Client: My target is a RusA family crossover junction endodeoxyribonuclease from Cyanophyceae. The site is a patch of helices and neighbouring loops, and the binder is a nanobody.

Target: MFPFEFTVFGSPISLQTNNRALLQSWKAKVRQTALSHLPTDAIPTREPVIVEIVYYYKIAPLDIDDIAKPILDALNLLVYIDKRQITDLIIRKRLLYPSSDREKISPAIALALTQNQPFIYVKVEISSYI

Starting nanobody: QVQLQESGGGLVQPGGSLRLSCAASGTIINIDYMGWYRQAPGKERELVASIRSNGNIYYAESVEGRFTISRDNVKNTLYLQMNSLKPEDTAMYYCRDVIWDSWGQGTQVTVSS

Predicted starting complex, target first:
Amino acid sequence: MFPFEFTVFGSPISLQTNNRALLQSWKAKVRQTALSHLPTDAIPTREPVIVEIVYYYKIAPLDIDDIAKPILDALNLLVYIDKRQITDLIIRKRLLYPSSDREKISPAIALALTQNQPFIYVKVEISSYI
Amino acid sequence: QVQLQESGGGLVQPGGSLRLSCAASGTIINIDYMGWYRQAPGKERELVASIRSNGNIYYAESVEGRFTISRDNVKNTLYLQMNSLKPEDTAMYYCRDVIWDSWGQGTQVTVSS
Repeated sequence: MFPFEFTVFGSPISLQTNNRALLQSWKAKVRQTALSHLPTDAIPTREPVIVEIVYYYKIAPLDIDDIAKPILDALNLLVYIDKRQITDLIIRKRLLYPSSDREKISPAIALALTQNQPFIYVKVEISSYI
Repeated sequence: QVQLQESGGGLVQPGGSLRLSCAASGTIINIDYMGWYRQAPGKERELVASIRSNGNIYYAESVEGRFTISRDNVKNTLYLQMNSLKPEDTAMYYCRDVIWDSWGQGTQVTVSS
């Protein structure tokens, strides 16, 4: 099942929000999307993992450090046992607008870009480092 | 938005049986994925059994053939039938709604001679 990749449409909710219901709904959406990409018999890995998150945004982006924790927590006991297994975290923000010089991107990102809506891309890999 | 309450734990001798129940209440719109997890002292919480709304069921290798998960969608109740219990099944057992990441408070299962 690794590398494990998925995209979630919508704008992430900041850890700093005072709207707890909105934050929980966002985390539920992340979990539901991840579940739809997991094999039905998948179990959370105990191995160290590398996680990449890329936020494709339109306007007034959130601080990238405020969006990571809710997403990582959403994957606890689903993809990995606990986010403490993460040895490397890569967080990026990218404008949603088409670029004239695009680098090679994963097929999942390319497909999501066709919708012209904000989204996140998440990738989890088994780490080669301890 | 979902509140979970486990019951049915207790002390049982090896080879015995217990039936755990998990009653779900609150604002429940779509419960797609529920599971039973357990945590023994000093160990990580582990998935024991899960059931999805499409009928797919998973069992951990250590309990397969001995434990049976089921759900009553009318009552919003999740069950775990535990047969042929062993001392290594001793743990706090938790019910979880995976989508909302809602957990019950747990019910203790103790298997000792």

Consultant: The structures and outcomes here are computed rather than measured, so real binding may differ. Initially, the nanobody's CDR3 lies along a target helix, where the backbone of binder Val98, Ile99 and Trp100 hydrogen-bonds to target Arg31. CDR1 meets target Leu35, and CDR2 reaches the target loop carrying Thr40 and Ile43.

Client: What does R96K/V98T/D101N do in CDR3?

Consultant: It ranks far worse than the start, with no reliable pose. Binder Arg96 originally hydrogen-bonds to the backbone of target Asn76 and Leu77, while Val98 and Asp101 engage target Arg31. Lysine may not reproduce arginine's spread of hydrogen bond donors, though the mutations cannot be separated.

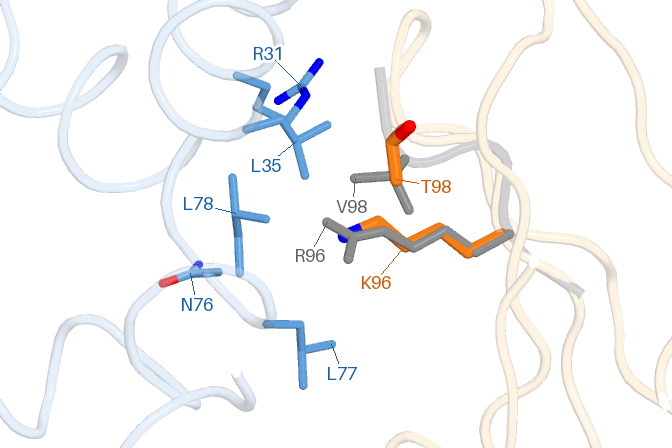
V98T and R96K are overlaid on the earlier pose near Arg31, Asn76 and Leu77, with old side chains gray, new ones orange and target residues blue. Dashes in these pictures mark polar contacts in a single prediction; only those that persist from model to model count as bonds in the text.

Client: And R96V/I99F?

Consultant: That design is predicted to bind far worse, and its placement is uncertain. Valine cannot supply Arg96's side-chain hydrogen bonds, and phenylalanine may crowd the spot where binder Ile99 rests against target Ala28 and Gln32.

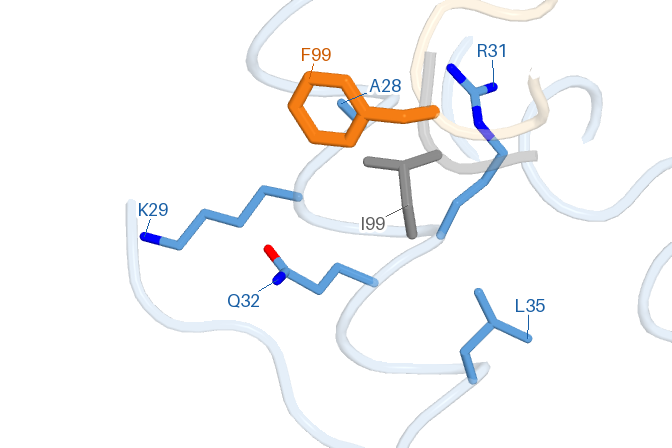
I99F is overlaid on the earlier pose beside target Ala28, Arg31 and Gln32.

Client: What about Y33W/Y58D, in CDR1 and CDR2?

Consultant: It underperforms heavily in silico. Binder Tyr33 covers target Leu35, and Tyr58 covers target Ile43. A larger ring and a charge might suit these hydrophobic neighbours poorly, but no dependable pose confirms that.

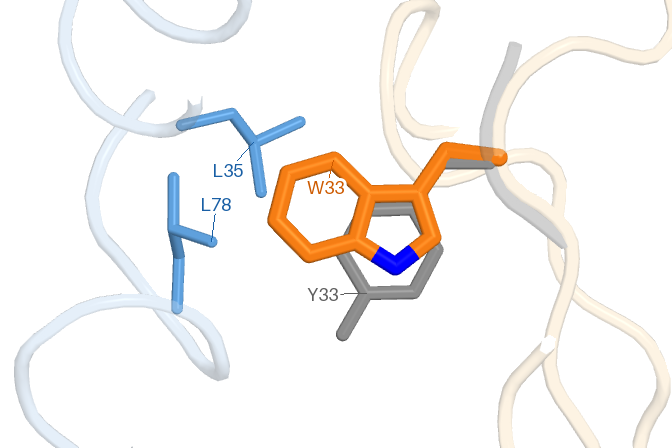
Y33W is placed on the earlier pose near target Leu35 and Leu78.

Client: How does N56D/V98L/I99T fare?

Consultant: It is far inferior by the score. Binder Asn56, against target Thr40, becomes charged, while CDR3 gains bulk at 98 and loses hydrophobic surface at 99. That might disturb the backbone bonds to target Arg31, although the new contacts are unresolved.

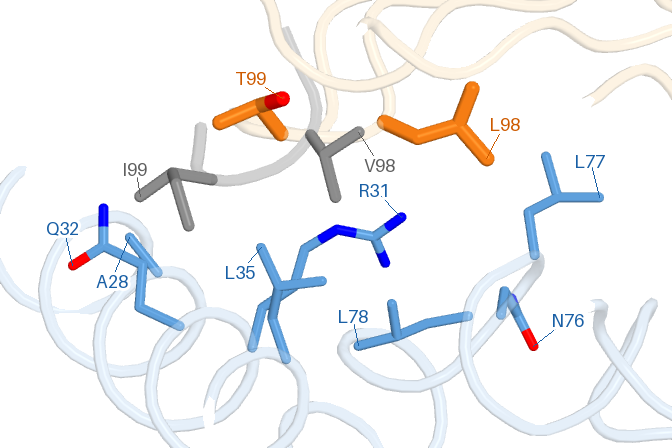
I99T and V98L appear with target Ala28, Arg31, Gln32 and Leu35.

Client: And Y33I/R52Y?

Consultant: This ranks far worse, without a settled pose. It removes the ring on target Leu35 and replaces CDR2's Arg52, which only grazes target Leu35, Pro39 and Thr40. A rigid tyrosine may fit there less easily than flexible arginine.

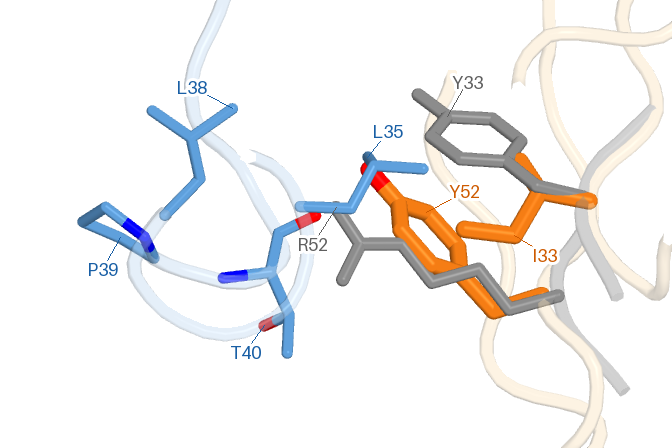
R52Y and Y33I are overlaid on the earlier pose by target Leu35, Pro39 and Thr40.

Client: What happens with Y33S/Y58W/V98I?

Consultant: The combination is computed to be strongly unfavorable. Serine offers target Leu35 less surface, while the other mutations add bulk near target Ile43 and Arg31. With no trustworthy pose, any of these could be responsible.

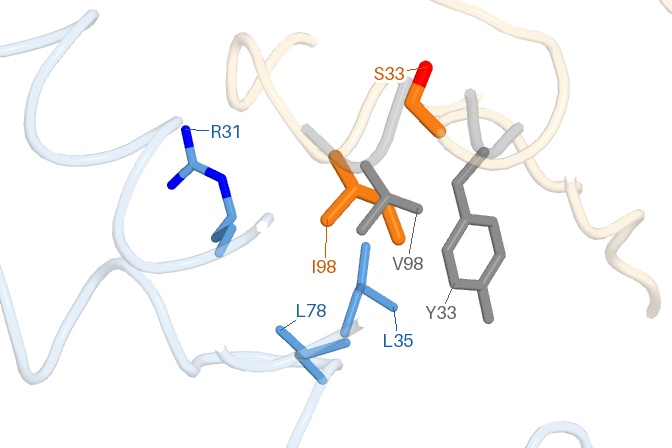
V98I and Y33S are set on the earlier pose near target Arg31, Leu35 and Leu78.

Client: How about D32E/Y58Q/V98A?

Consultant: Predicted binding is far worse, and the geometry is unclear. CDR1's Asp32 has no lasting contact to lose. The other mutations remove the ring on target Ile43 and shrink a residue whose backbone holds target Arg31, perhaps loosening CDR3.

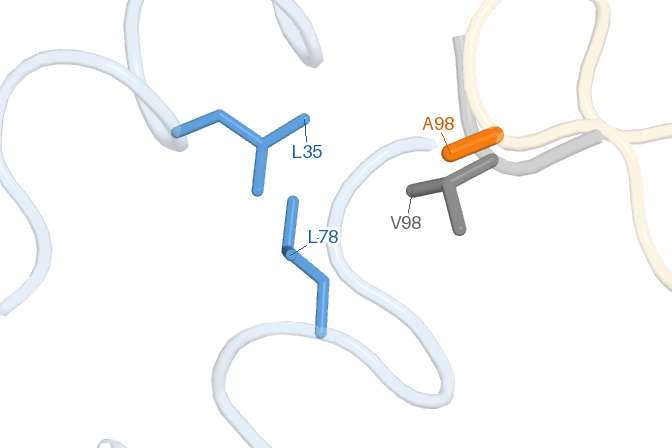
V98A is overlaid on the earlier pose beside target Leu35 and Leu78.

Client: What does R52E/I99K give?

Consultant: A far inferior design by the score, with no clear placement. It reverses the charge at binder position 52 and replaces Ile99's hydrophobic contact with a positive side chain, which target Arg31 may repel.

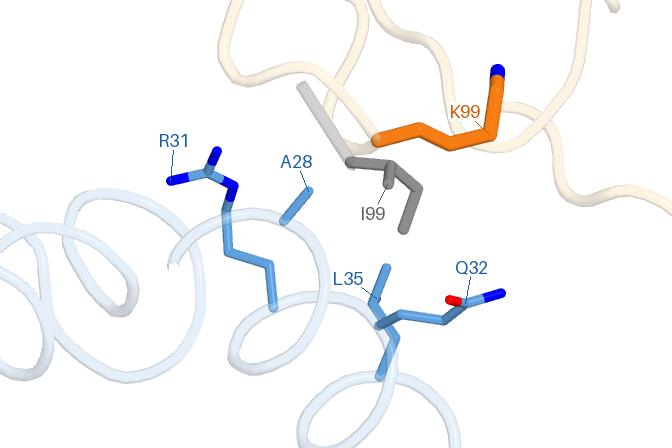
I99K is placed on the earlier pose among target Ala28, Arg31 and Gln32.

Client: And R52T/R96Y/I99K?

Consultant: It also ranks far worse and lacks a reliable pose. Besides putting lysine near target Arg31, it shortens binder residue 52 and removes the arginine bonded to target Asn76 and Leu77, so lysine alone cannot be blamed.

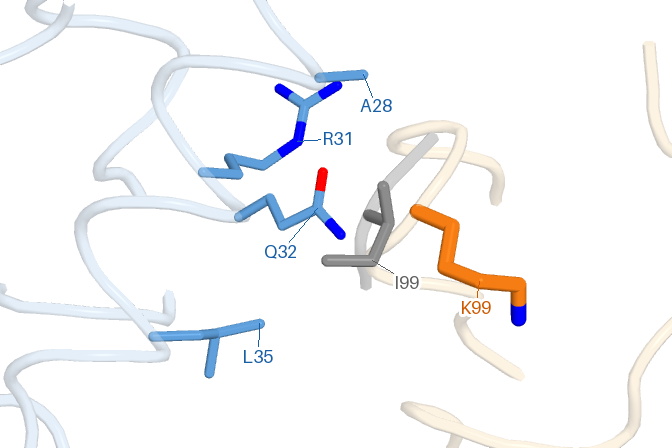
I99K is shown on the earlier pose with target Arg31, Gln32 and Leu35.

Client: What about R96S/D101G?

Consultant: It underperforms by a wide margin in silico. Serine is probably too short to reach the target backbone as Arg96 does, and glycine removes the side chain lying against target Arg31. The resulting arrangement is uncertain.

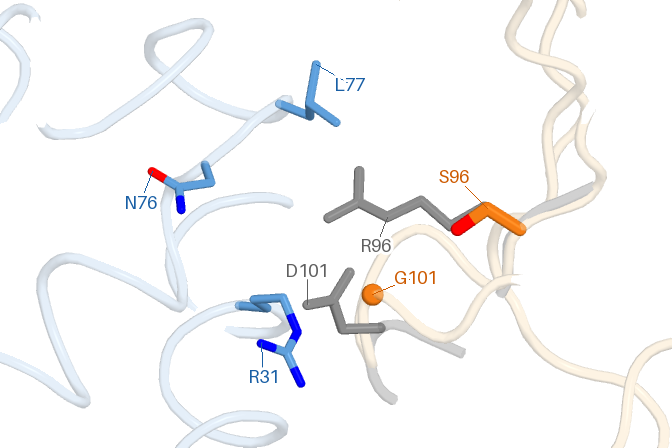
R96S and D101G are overlaid on the earlier pose near target Arg31, Asn76 and Leu77.

Client: How does R52K/N56A/R96L compare?

Consultant: It is computed to be highly unfavorable, so the start remains the current lead. The pose is unresolved, but alanine offers target Thr40 less, and leucine lacks Arg96's donors. Every design replacing Arg96 falls sharply, suggesting its hydrogen bonds matter, though none changes it alone.

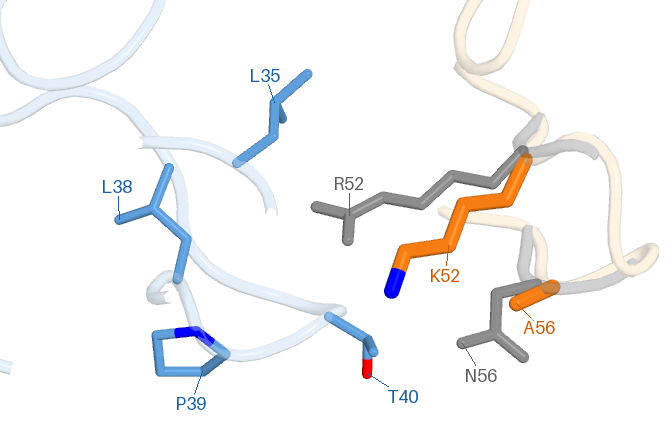
R52K and N56A are set on the earlier pose by target Leu35, Leu38 and Thr40.

Client: And D32P/Y33K/N56G?

Consultant: This is predicted to bind better and becomes the current lead. Binder Pro32 brushes target Gln32 and Leu35, where aspartate had no steady contact. Lys33 keeps tyrosine's contact with target Leu35, presumably through its hydrocarbon stem, and Gly56 only skims target Thr40. Proline may steady CDR1 and glycine may give CDR2 room, but these light contacts do not clearly explain the gain.

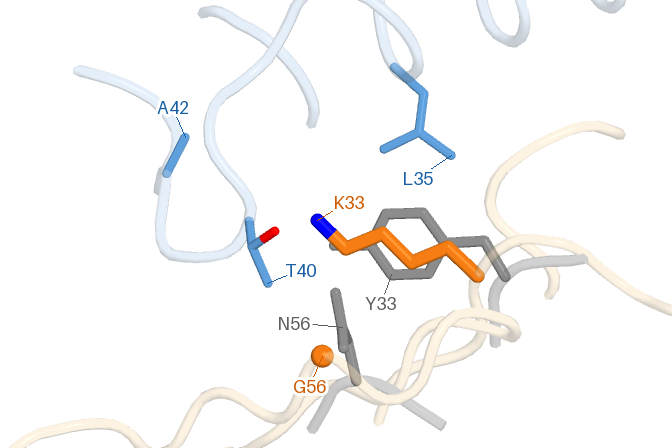
Y33K and N56G appear with target Leu35, Thr40 and Ala42.

Client: On that background, what does I29D/Y58G do?

Consultant: It far outperforms the current lead in silico, and both mutations carry forward. CDR1 position 29 has no stable contact before or after. Gly58 gives up tyrosine's contact with target Ile43 and just grazes target Asp41. Meanwhile, the framework engages: binder Leu47 covers target Ile43, binder Tyr37 meets target Leu77, and binder Glu46 forms a salt bridge with target Arg46. Removing the ring plausibly lets the framework settle closer, although Asp29 may contribute.

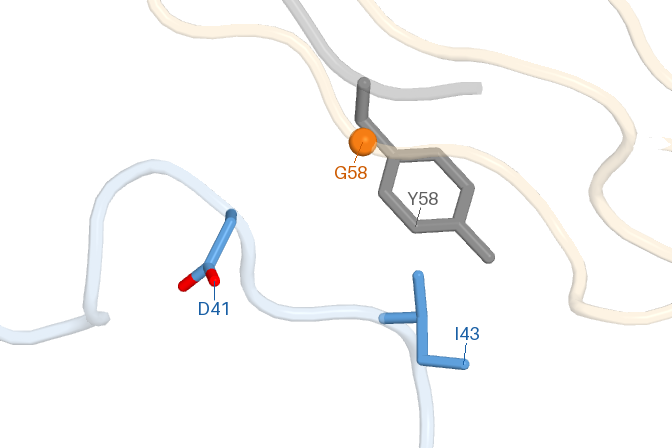
Y58G appears beside target Asp41 and Ile43.

Client: What about P32Y/G56L?

Consultant: It ranks far worse than the current lead, with no dependable pose. Binder Pro32 and Gly56 only brush the target, near its Leu35 and Thr40 respectively. Larger replacements may crowd those spots or reshape the binder's loops.

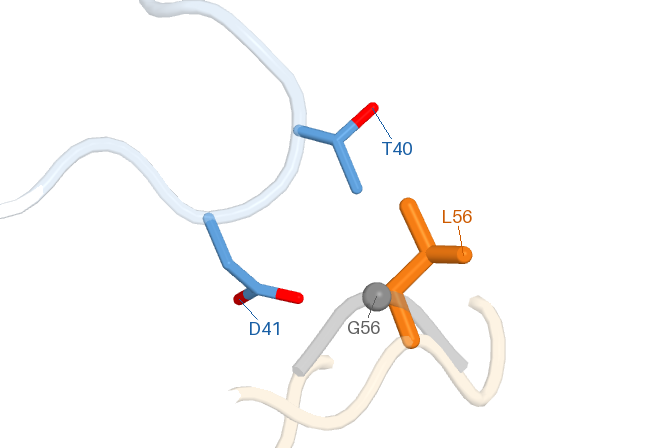
G56L is shown near target Thr40 and Asp41.

Client: And G56Q/G58L?

Consultant: That design is inferior by the score. Binder Gln56 now rests on target Thr40, and Leu58 on target Asp41 and Ile43, where the glycines made little contact. However, binder Leu47 loses target Ile43, and binder Arg52 loses both its hydrogen bond to target Leu38's backbone and its contact with Thr40. The added local packing seems to displace more useful interactions.

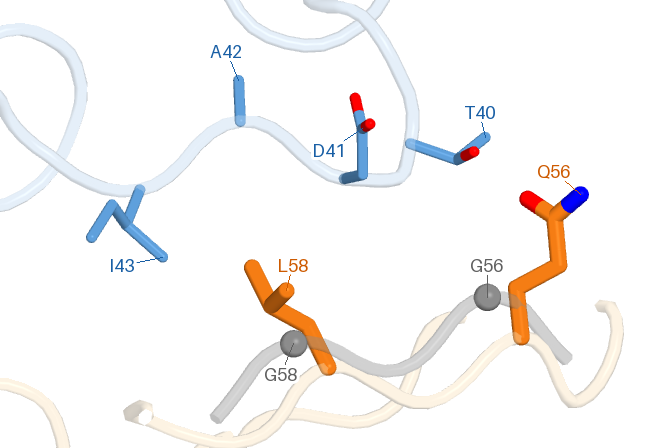
G58L and G56Q appear with target Thr40, Asp41 and Ile43.

Client: How does R52Q/G58R/D101E fare?

Consultant: It is predicted to bind far worse and cannot be placed reliably. In the current lead, Arg52 hydrogen-bonds to the backbone of target Leu35 and Leu38, and Asp101 forms a salt bridge with target Arg31. Glutamine may fall short, glutamate may misalign the bridge, and arginine restores bulk at 58.

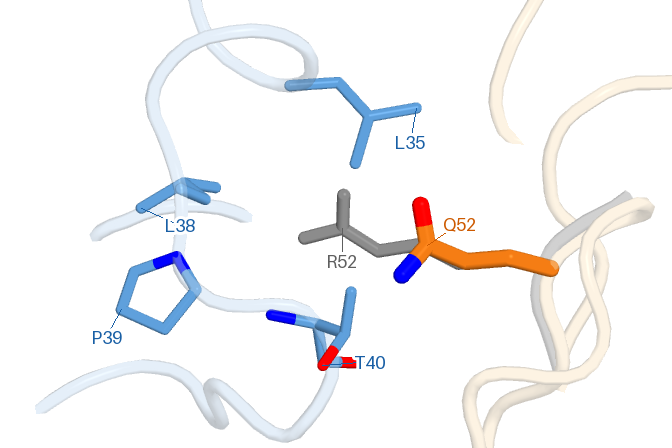
R52Q is overlaid on the earlier pose near target Leu35, Leu38 and Thr40.

Client: What happens with P32D/G56Y?

Consultant: The pair is computed to be strongly unfavorable. Binder Asp32 still skims target Leu35, Tyr56 presses on target Thr40 and Asp41, and Arg96 gains contact with target Leu77. Yet binder Leu47 leaves target Ile43 and Pro44, and Arg52 loses its bond to target Leu35's backbone. Bulk in CDR2 may again prop the surfaces apart, though losing proline could also matter.

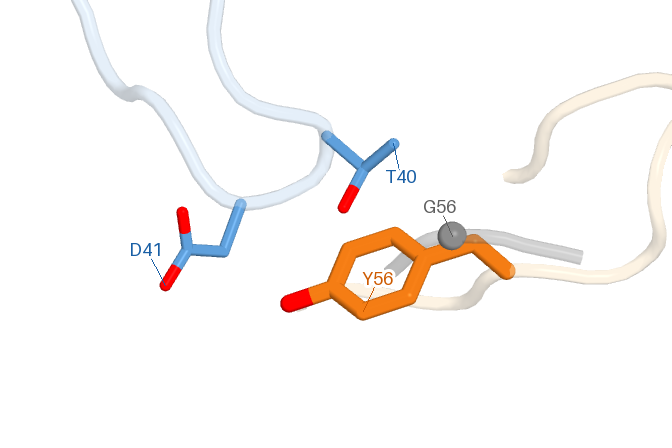
G56Y is shown beside target Thr40 and Asp41.

Client: And P32T/I99W?

Consultant: It ranks far worse, leaving the pose uncertain. Binder Ile99 fits against target Ala28, Arg31 and Gln32, where tryptophan may be too large. Threonine also removes proline's constraint on CDR1.

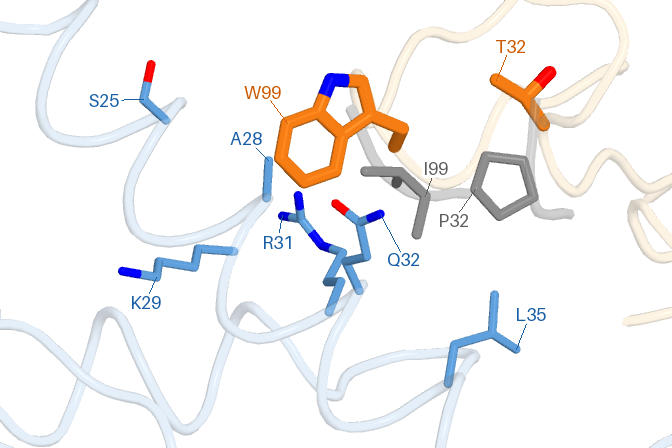
I99W and P32T are placed on the earlier pose near target Ala28, Arg31, Gln32 and Leu35.

Client: Which design is best overall?

Consultant: The one carrying I29D/D32P/Y33K/N56G/Y58G. It is predicted to bind far better than the start, with a confidently modelled interface.

Its sequence: QVQLQESGGGLVQPGGSLRLSCAASGTIDNIPKMGWYRQAPGKERELVASIRSNGGIGYAESVEGRFTISRDNVKNTLYLQMNSLKPEDTAMYYCRDVIWDSWGQGTQVTVSS

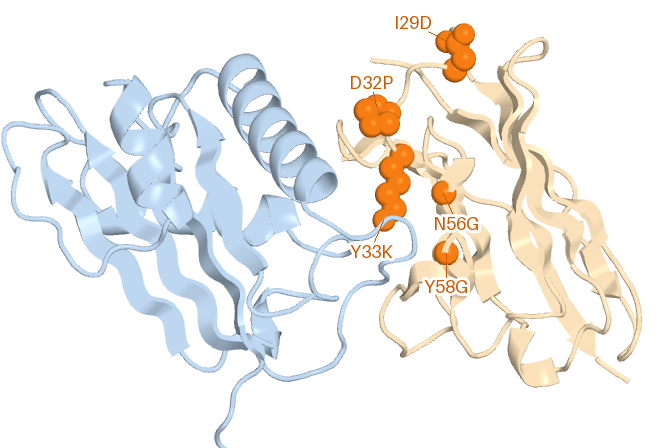
The whole final complex shows the target in pale blue and the binder in pale orange, with side chains that differ from the start as orange spheres.

Client: So what does this target want from a binder?

Consultant: The predictions favor long hydrogen bond donors reaching its backbone: binder Arg52 for target Leu35 and Leu38, and binder Arg96 for target Asn76 and Leu77. Along the target helix, they favor keeping the binder's hydrophobic Ile99 and Trp100, with Lys33 against target Leu35. Acidic binder Asp101 pairs with target Arg31, perhaps offsetting binder Arg96's nearby positive charge.

In the framework, they favor Leu47 on target Ile43 and Pro44, and Tyr37, Arg45 and Trp103 around target Leu77. Binder Glu44 and Glu46 pair with target Arg84 and Arg46, respectively.

They also favor proline at binder position 32 and glycines at 56 and 58. Avoid bulk at those glycines, replacing Arg52 or Arg96, and aromatic or positive residues at 99. Because the mutations always come in groups, each of these preferences remains an inference.